Interviewer: The starting design is a 68-residue minibinder against an acyl carrier protein from Streptomyces.

Target: MTNTTMTLDDLHRILAVCGGASESWPAGEDVHDRPFEELGYDSLALLEAAVRIENEFGVQVPDEVIPQLTSPRDVLDLVNGPTAKTV

Starting design: SEADKDRRVRELAAEARIDLAPMLAELAALERRGGGEAERLIREVQAMINPFLAETRRRIKAILNEPN

Computed backbone of the complex, before any changes:
């Protein structure tokens, strides 16, 4: 199975299922570094998203890492970044 | 079904938010006060929140991993 790259659209879709986002993210704005709190997501939305991301992309998201995921870039780097297994 | 799982997780998360709200309100009030005793109380409240969040995640995983 090819490693699927997680995109910002994938993250947006997953967070929409988690019931946190009532609005589409601003079109044309780069939200990669915007804190999730400013996008309307709390810790519980991120907990649920992490479970769904693990299931969909086959990665592990340890409990201790979740508080460090403050923006979409942090999540995308976790899933797509230098895979832990290459270290 | 997958729709039933999604709804059950949403309801669990909504209930967890209700349970967390007073703890988060206490944290916010303590952070506004400041001082050494407030910093200690903040750590104590966070120490109660962390296991609650870990348990909530475990329950979400259990629902999503159920066979249909």
């Amino acid at each position: 199975m090819t490693n699927t790259t997680m995109t910002l659209d994938d993250l947006h879709r997953i967070l929409a299922v988690c019931g946190g986002a009532s609005e589409s993210w601003p079109a044309g704005e780069d939200v990669h570094d915007r804190p999730f709190e400013e996008l309307g997501y709390d810790s519980l939305a991120l907990l649920e998203a992490a479970v769904r991301i693990e299931n969909e992309f086959g990665v592990q998201v340890p409990d201790e890492v979740i508080p460090q995921l403050t923006s979409p870039r942090d999540v995308l780097d976790l899933v797509n970044g230098p895979t832990a297994k290459t270290v | 079904s997958e729709a039933d799982k999604d709804r059950r997780v949403r309801e669990l998360a909504a209930e967890a938010r209700i349970d967390l709200a007073p703890m988060l309100a206490e944290l916010a009030a303590l952070e506004r006060r400041g001082g050494g005793e407030a910093e200690r109380l903040i750590r104590e409240v966070q120490a109660m929140i962390n296991p609650f969040l870990a348990e909530t995640r475990r329950r979400i995983k259990a629902i999503l991993n159920e066979p249909n």

How does it sit?

Designer: Two helices lie against the target. On the first, Asp6 and Arg17 form salt bridges with the target's Arg52 and Asp42, Val9 rests on its Glu48, and Ala16 and Leu20 meet its Leu44. On the second, Leu53, Ile60 and Leu64 cover a hydrophobic stretch around the target's Leu47 and Val51, while Arg57 and Lys61 pair with nearby acidic residues. All structures and binding outcomes here are computational estimates, and none has been measured.

Interviewer: What happens in the first trial, A13K+E15D?

Designer: The pair is predicted to boost binding and becomes the running best. The binder's Ala13 hardly reaches the target, whereas Lys13 lies along the target's Leu44 and Glu48, forms a salt bridge with Glu48 and hydrogen-bonds to the backbone of Cys18. Binder position 15 makes no lasting contact either way. The lysine is the likelier contributor, though it isn't tested alone.

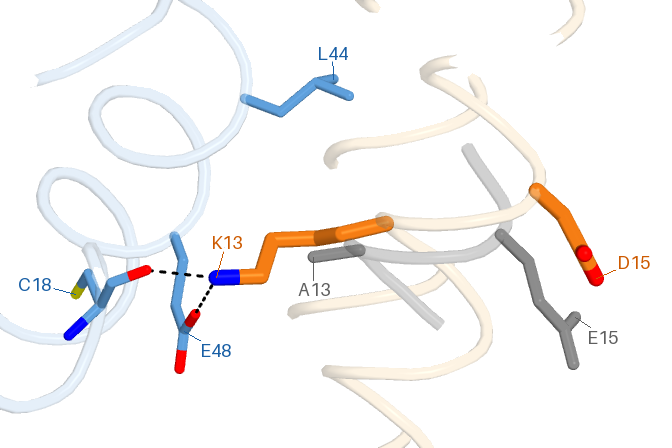
A13K+E15D beside the target's Cys18, Leu44 and Glu48, with old side chains gray, new ones orange and target residues blue. Only one of the repeated predictions is pictured each time, with dashes for its possible hydrogen bonds; the text goes by what most predictions agree on, which may be fewer bonds.

Interviewer: What about R57Y on top of that?

Designer: It is predicted to boost binding, so it carries forward. The binder's Arg57 has salt bridges to the target's Glu54 and Asp63. Tyrosine gives those up, but hydrogen-bonds to Glu54, keeps the bond to the Val61 backbone, and extends the packing from Leu47 and Ile66 to Ala50, Val51 and Asp63. A ring with a polar tip seems to suit this hydrophobic patch and its acidic rim.

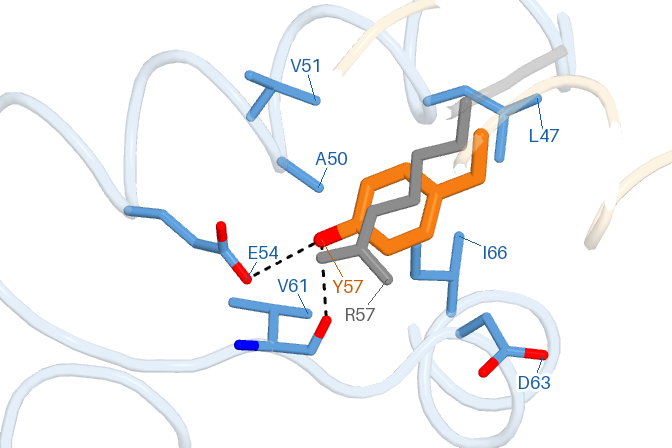
R57Y among the target's Leu47, Ala50, Val51, Glu54, Val61, Asp63 and Ile66.

Interviewer: How does I60Y+K61I fare?

Designer: Predicted binding is sharply diminished, and the running best stands. The binder's Ile60 normally sits against the target's Glu48 and Val51, and Lys61 pairs with its Glu54. The variant can't be placed reliably, so its contacts are unknown. Crowding by the ring or loss of the positive charge could be responsible.

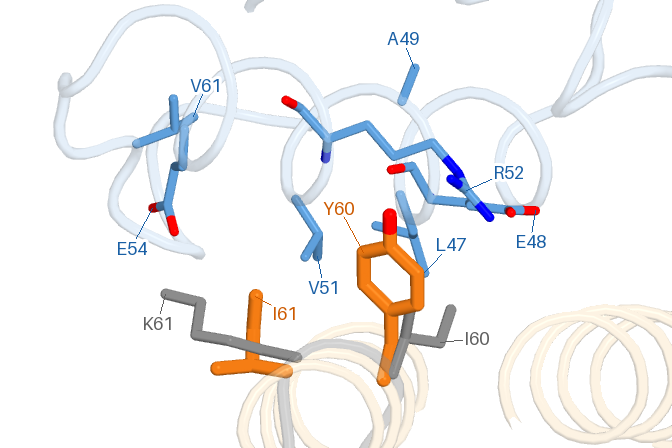
I60Y+K61I laid onto the earlier design's pose, near the target's Glu48, Val51 and Glu54.

Interviewer: And T56Y+K61H?

Designer: That is predicted to diminish binding greatly and is dropped. The binder's His61 still touches the target's Val51 but loses the salt bridge to Glu54, perhaps because histidine is shorter and mostly neutral. Tyr56 only grazes the target's Leu47, which threonine rests against. Either substitution could contribute.

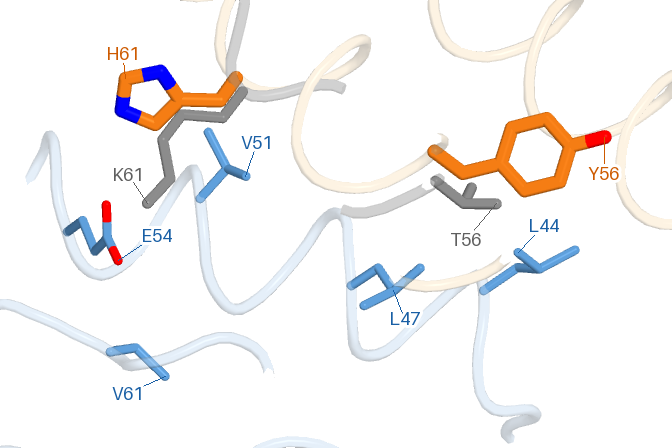
T56Y+K61H near the target's Leu47, Val51 and Glu54.

Interviewer: What does L53E+T56Q do?

Designer: Together they are predicted to boost binding, giving a new running best. The binder's Leu53 by now simply leans on the target's Ser43, and Glu53 makes a hydrogen bond there, a plausible match for a hydroxyl. Gln56 loses most of threonine's contact with the target's Leu47, so that contact appears dispensable. Their separate effects are unresolved.

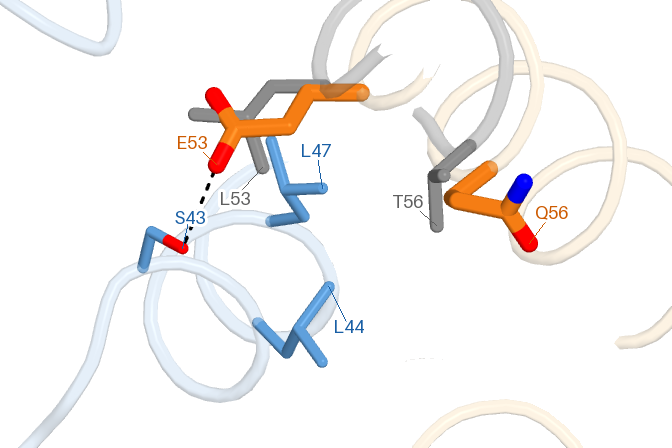
L53E+T56Q beside the target's Ser43, Leu44 and Leu47.

Interviewer: Next is L20E.

Designer: Predicted binding is essentially unchanged, and Leu20 stays. The binder's leucine touches the target's Leu44, though not in every model, while glutamate just brushes Ser43 and Leu44. The position looks peripheral.

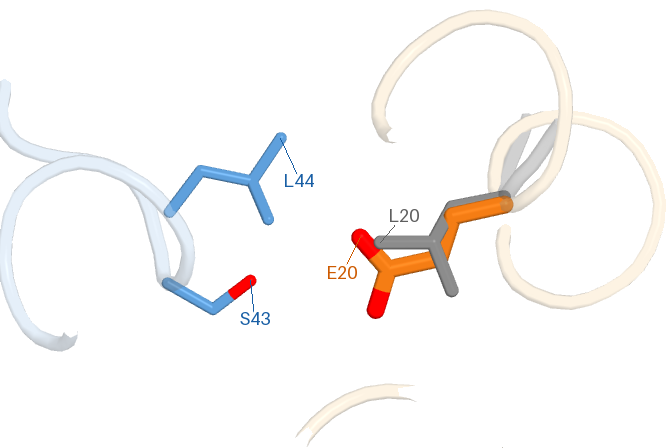
L20E near the target's Ser43 and Leu44.

Interviewer: How about Y57L+L64K?

Designer: This trial is predicted to diminish binding severely and isn't kept. The binder's Leu57 retains the target's Leu47, Asp63 and Ile66, but loses Ala50, Val51 and the tyrosine's hydrogen bonds. Lys64 puts a positive charge near the target's Arg52, where leucine fits without repulsion. Both look unfavorable, despite a new salt bridge from the binder's Lys61 to Asp63.

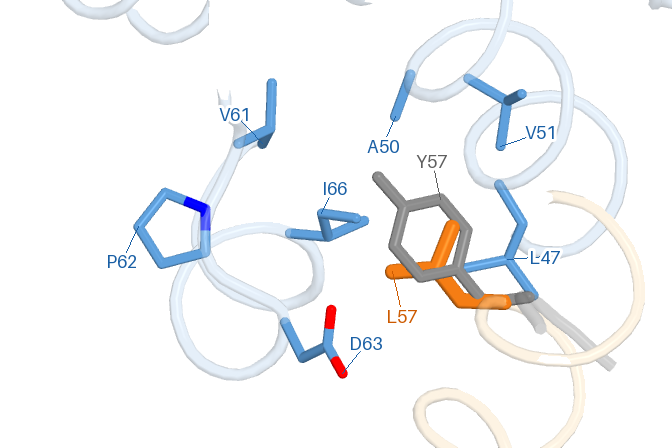
Y57L among the target's Leu47, Ala50, Val51, Val61, Asp63 and Ile66.

Interviewer: What comes of D6P+L27K?

Designer: A boost in binding is predicted, and both join the running best. The binder's Pro6 gives up aspartate's salt bridge with the target's Arg52, and position 27 has no persistent target contact before or after. The contacts don't explain the gain.

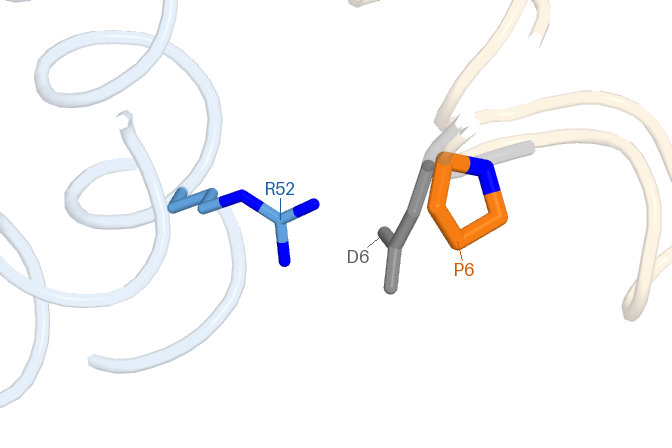
D6P near the target's Arg52.

Interviewer: And R17Y+Y57R?

Designer: The combination is predicted to diminish binding markedly, so it is set aside. The binder's Tyr17 stays against the target's Leu44 but can't replace arginine's salt bridge to Asp42. Arg57 regains salt bridges to the target's Glu54 and Asp63 while losing Ala50. The earlier comparison favors tyrosine at 57, but the loss at 17 may matter too.

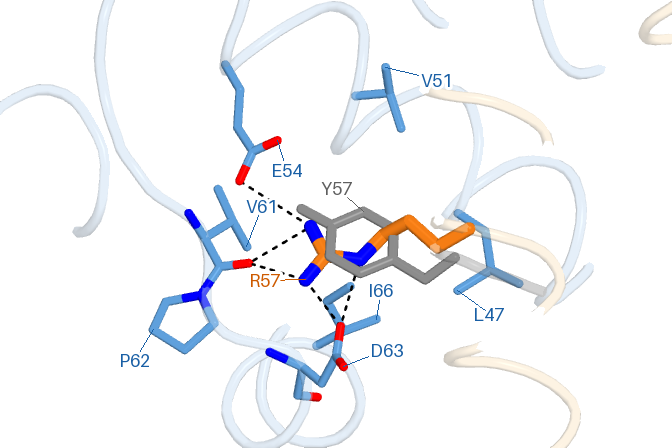
Y57R among the target's Leu47, Val51, Glu54, Val61, Asp63 and Ile66.

Interviewer: What is the outcome for V9A+Y57I?

Designer: Binding is predicted to be greatly diminished, and neither is retained. No dependable binding arrangement emerges. Alanine offers less than the binder's Val9 to the target's Glu48, and isoleucine lacks the reach and hydroxyl of Tyr57, so lost contact at either site is plausible.

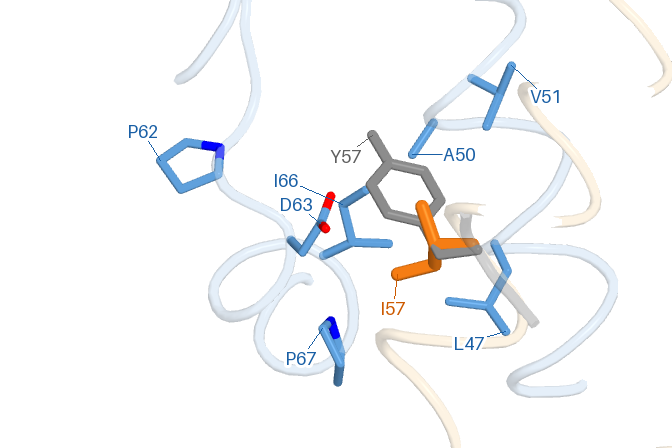
Y57I near the target's Leu47, Ala50, Val51, Asp63 and Ile66.

Interviewer: Then A54P+I60A?

Designer: These are predicted to diminish binding drastically and are discarded. The binder's Ala54 touches the target's Asp63, and Ile60 spans its Leu47, Glu48 and Val51. The variant's placement is uncertain, but proline could distort the helix, and alanine could leave a hollow at the center of the interface.

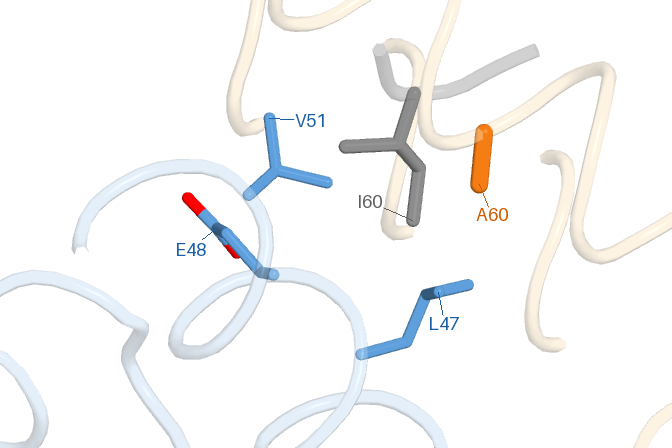
I60A near the target's Leu47, Glu48 and Val51.

Interviewer: What does Y57E do alone?

Designer: It is predicted to diminish binding steeply, so tyrosine stays. The binder's Glu57 keeps only the packing against the target's Leu47, loses the hydrogen bonds, and brings a negative charge close to Glu54 and Asp63. Poorer coverage and repulsion probably act together.

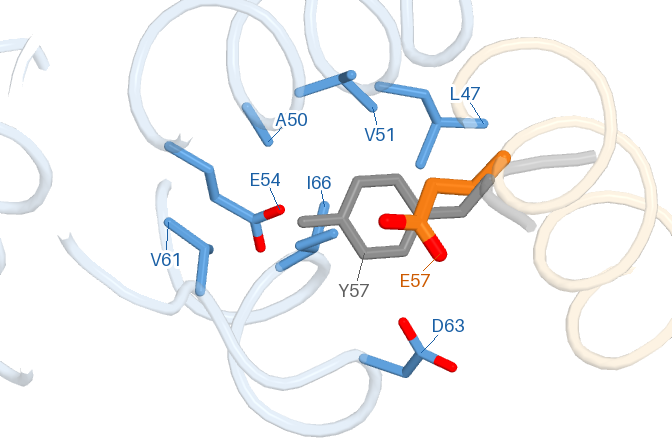
Y57E among the target's Leu47, Ala50, Val51, Glu54, Val61, Asp63 and Ile66.

Interviewer: And A16N?

Designer: Predicted binding is heavily diminished, and Ala16 remains. Both binder residues touch the target's Leu44, so the contacts alone don't account for it. A larger, polar amide may sit poorly against leucine, and asparagine also favors a helix less than alanine does.

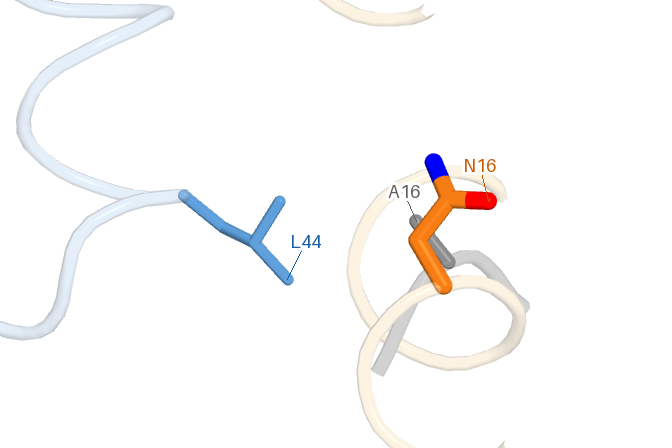
A16N beside the target's Leu44.

Interviewer: Where does Y57K+L64P land?

Designer: It is predicted to diminish binding greatly, leaving the running best in place. The binder's Lys57 forms salt bridges with the target's Glu54 and Asp63 but no longer covers Leu47 or Ala50. Pro64 loses leucine's hold on the target's Val51 and Arg52, and the neighboring Asn65 loses its hydrogen bond to the target's Asn55. Proline may be disturbing the end of the helix.

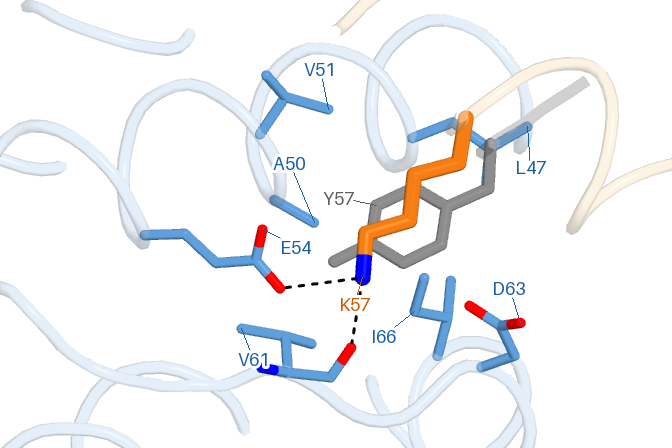
Y57K among the target's Leu47, Ala50, Val51, Glu54, Val61, Asp63 and Ile66.

Interviewer: What about R17H+N65S?

Designer: The pair is predicted to diminish binding and isn't adopted. The binder's His17 scarcely reaches the target's Asp42 and Leu44, so the salt bridge goes. Ser65 lacks asparagine's hydrogen bond to the target's Asn55. Each shorter side chain gives up a polar link, and either could matter.

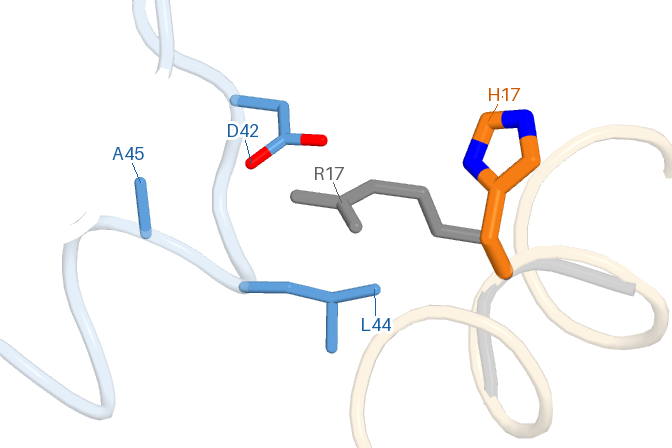
R17H near the target's Asp42, Leu44 and Ala45.

Interviewer: How does E53F+Y57M compare?

Designer: Diminished binding is the prediction, so the running best holds. The binder's Phe53 trades a hydrogen bond to the target's Ser43 for packing against Ser43, Leu44, Leu47 and Ile66. Met57 keeps much of tyrosine's packing but none of its hydrogen bonds. Added hydrophobic contact apparently doesn't make up for the polar losses.

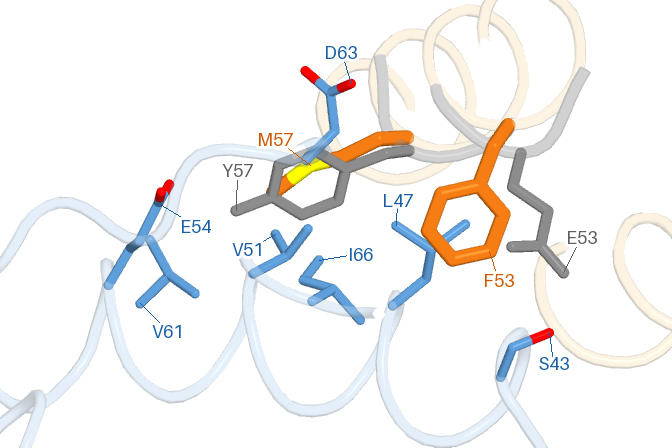
E53F+Y57M near the target's Ser43, Leu47, Val51, Glu54, Asp63 and Ile66.

Interviewer: And Q56V+I60K?

Designer: They are predicted to diminish binding sharply and are left out. The model finds no convincing way to seat this variant. The binder's Gln56 has little contact to lose, so suspicion falls on Lys60, which would put a charge against the target's Leu47 and Val51. The pairing leaves that unproven.

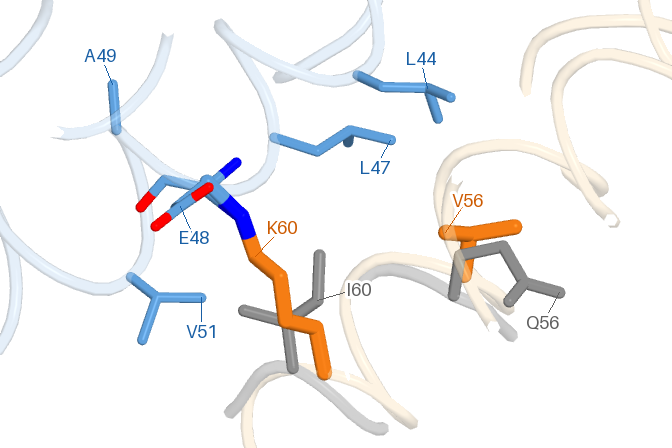
Q56V+I60K near the target's Leu44, Leu47, Glu48 and Val51.

Interviewer: What does E53F do by itself?

Designer: It is predicted to diminish binding, and Glu53 stays. The binder's Phe53 touches the target's Ser43 and Pro67 without the hydrogen bond, and the binder's Ile60 slips off the target's Val51. This supports a polar partner for Ser43, and suggests phenylalanine contributes to the decline seen alongside Y57M.

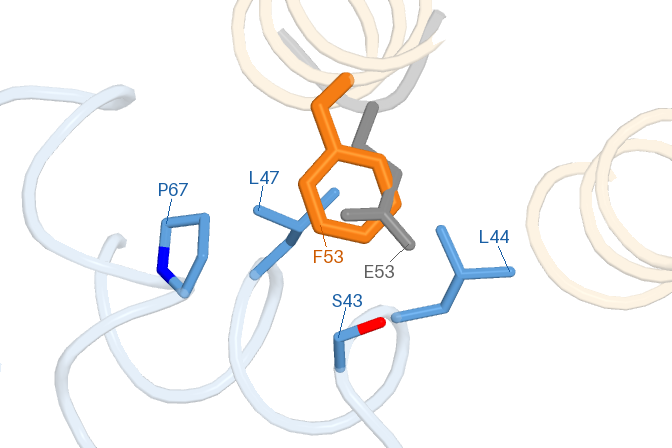
E53F near the target's Ser43, Leu44, Leu47 and Pro67.

Interviewer: Which design is best overall?

Designer: The one carrying D6P+A13K+E15D+L27K+L53E+T56Q+R57Y. It is predicted to bind far better than the start, with a confidently modelled interface.

Final design: SEADKPRRVRELKADARIDLAPMLAEKAALERRGGGEAERLIREVQAMINPFEAEQYRRIKAILNEPN

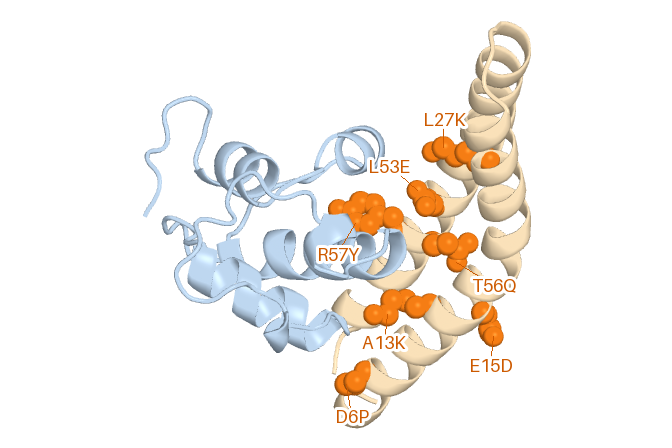
The whole final complex, with the target pale blue, the binder pale orange and side chains that differ from the start as orange spheres.

Interviewer: What does this target want from a binder?

Designer: The predictions favor hydrophobic cover over the target's Leu47 and Val51, with polar partners around it. The binder's Tyr57 supplies both, and Ile60 and Leu64 extend the cover, although those two are only changed alongside other positions. Small, nonpolar Ala16 suits the target's Leu44, and Val9 rests on its Glu48.

Around that center, the favored design has long, positive side chains at binder positions 13, 17 and 61, facing the target's Glu48, Asp42 and Glu54. The binder's Glu53 and Asn65 hydrogen-bond to the target's Ser43 and Asn55.

The clearest things to avoid in the binder are an acid at 57, asparagine at 16 and phenylalanine at 53. Paired substitutions also argue, less directly, against proline in the second helix, a bulky, tiny or charged residue at 60, and a positive charge at 64 beside the target's Arg52.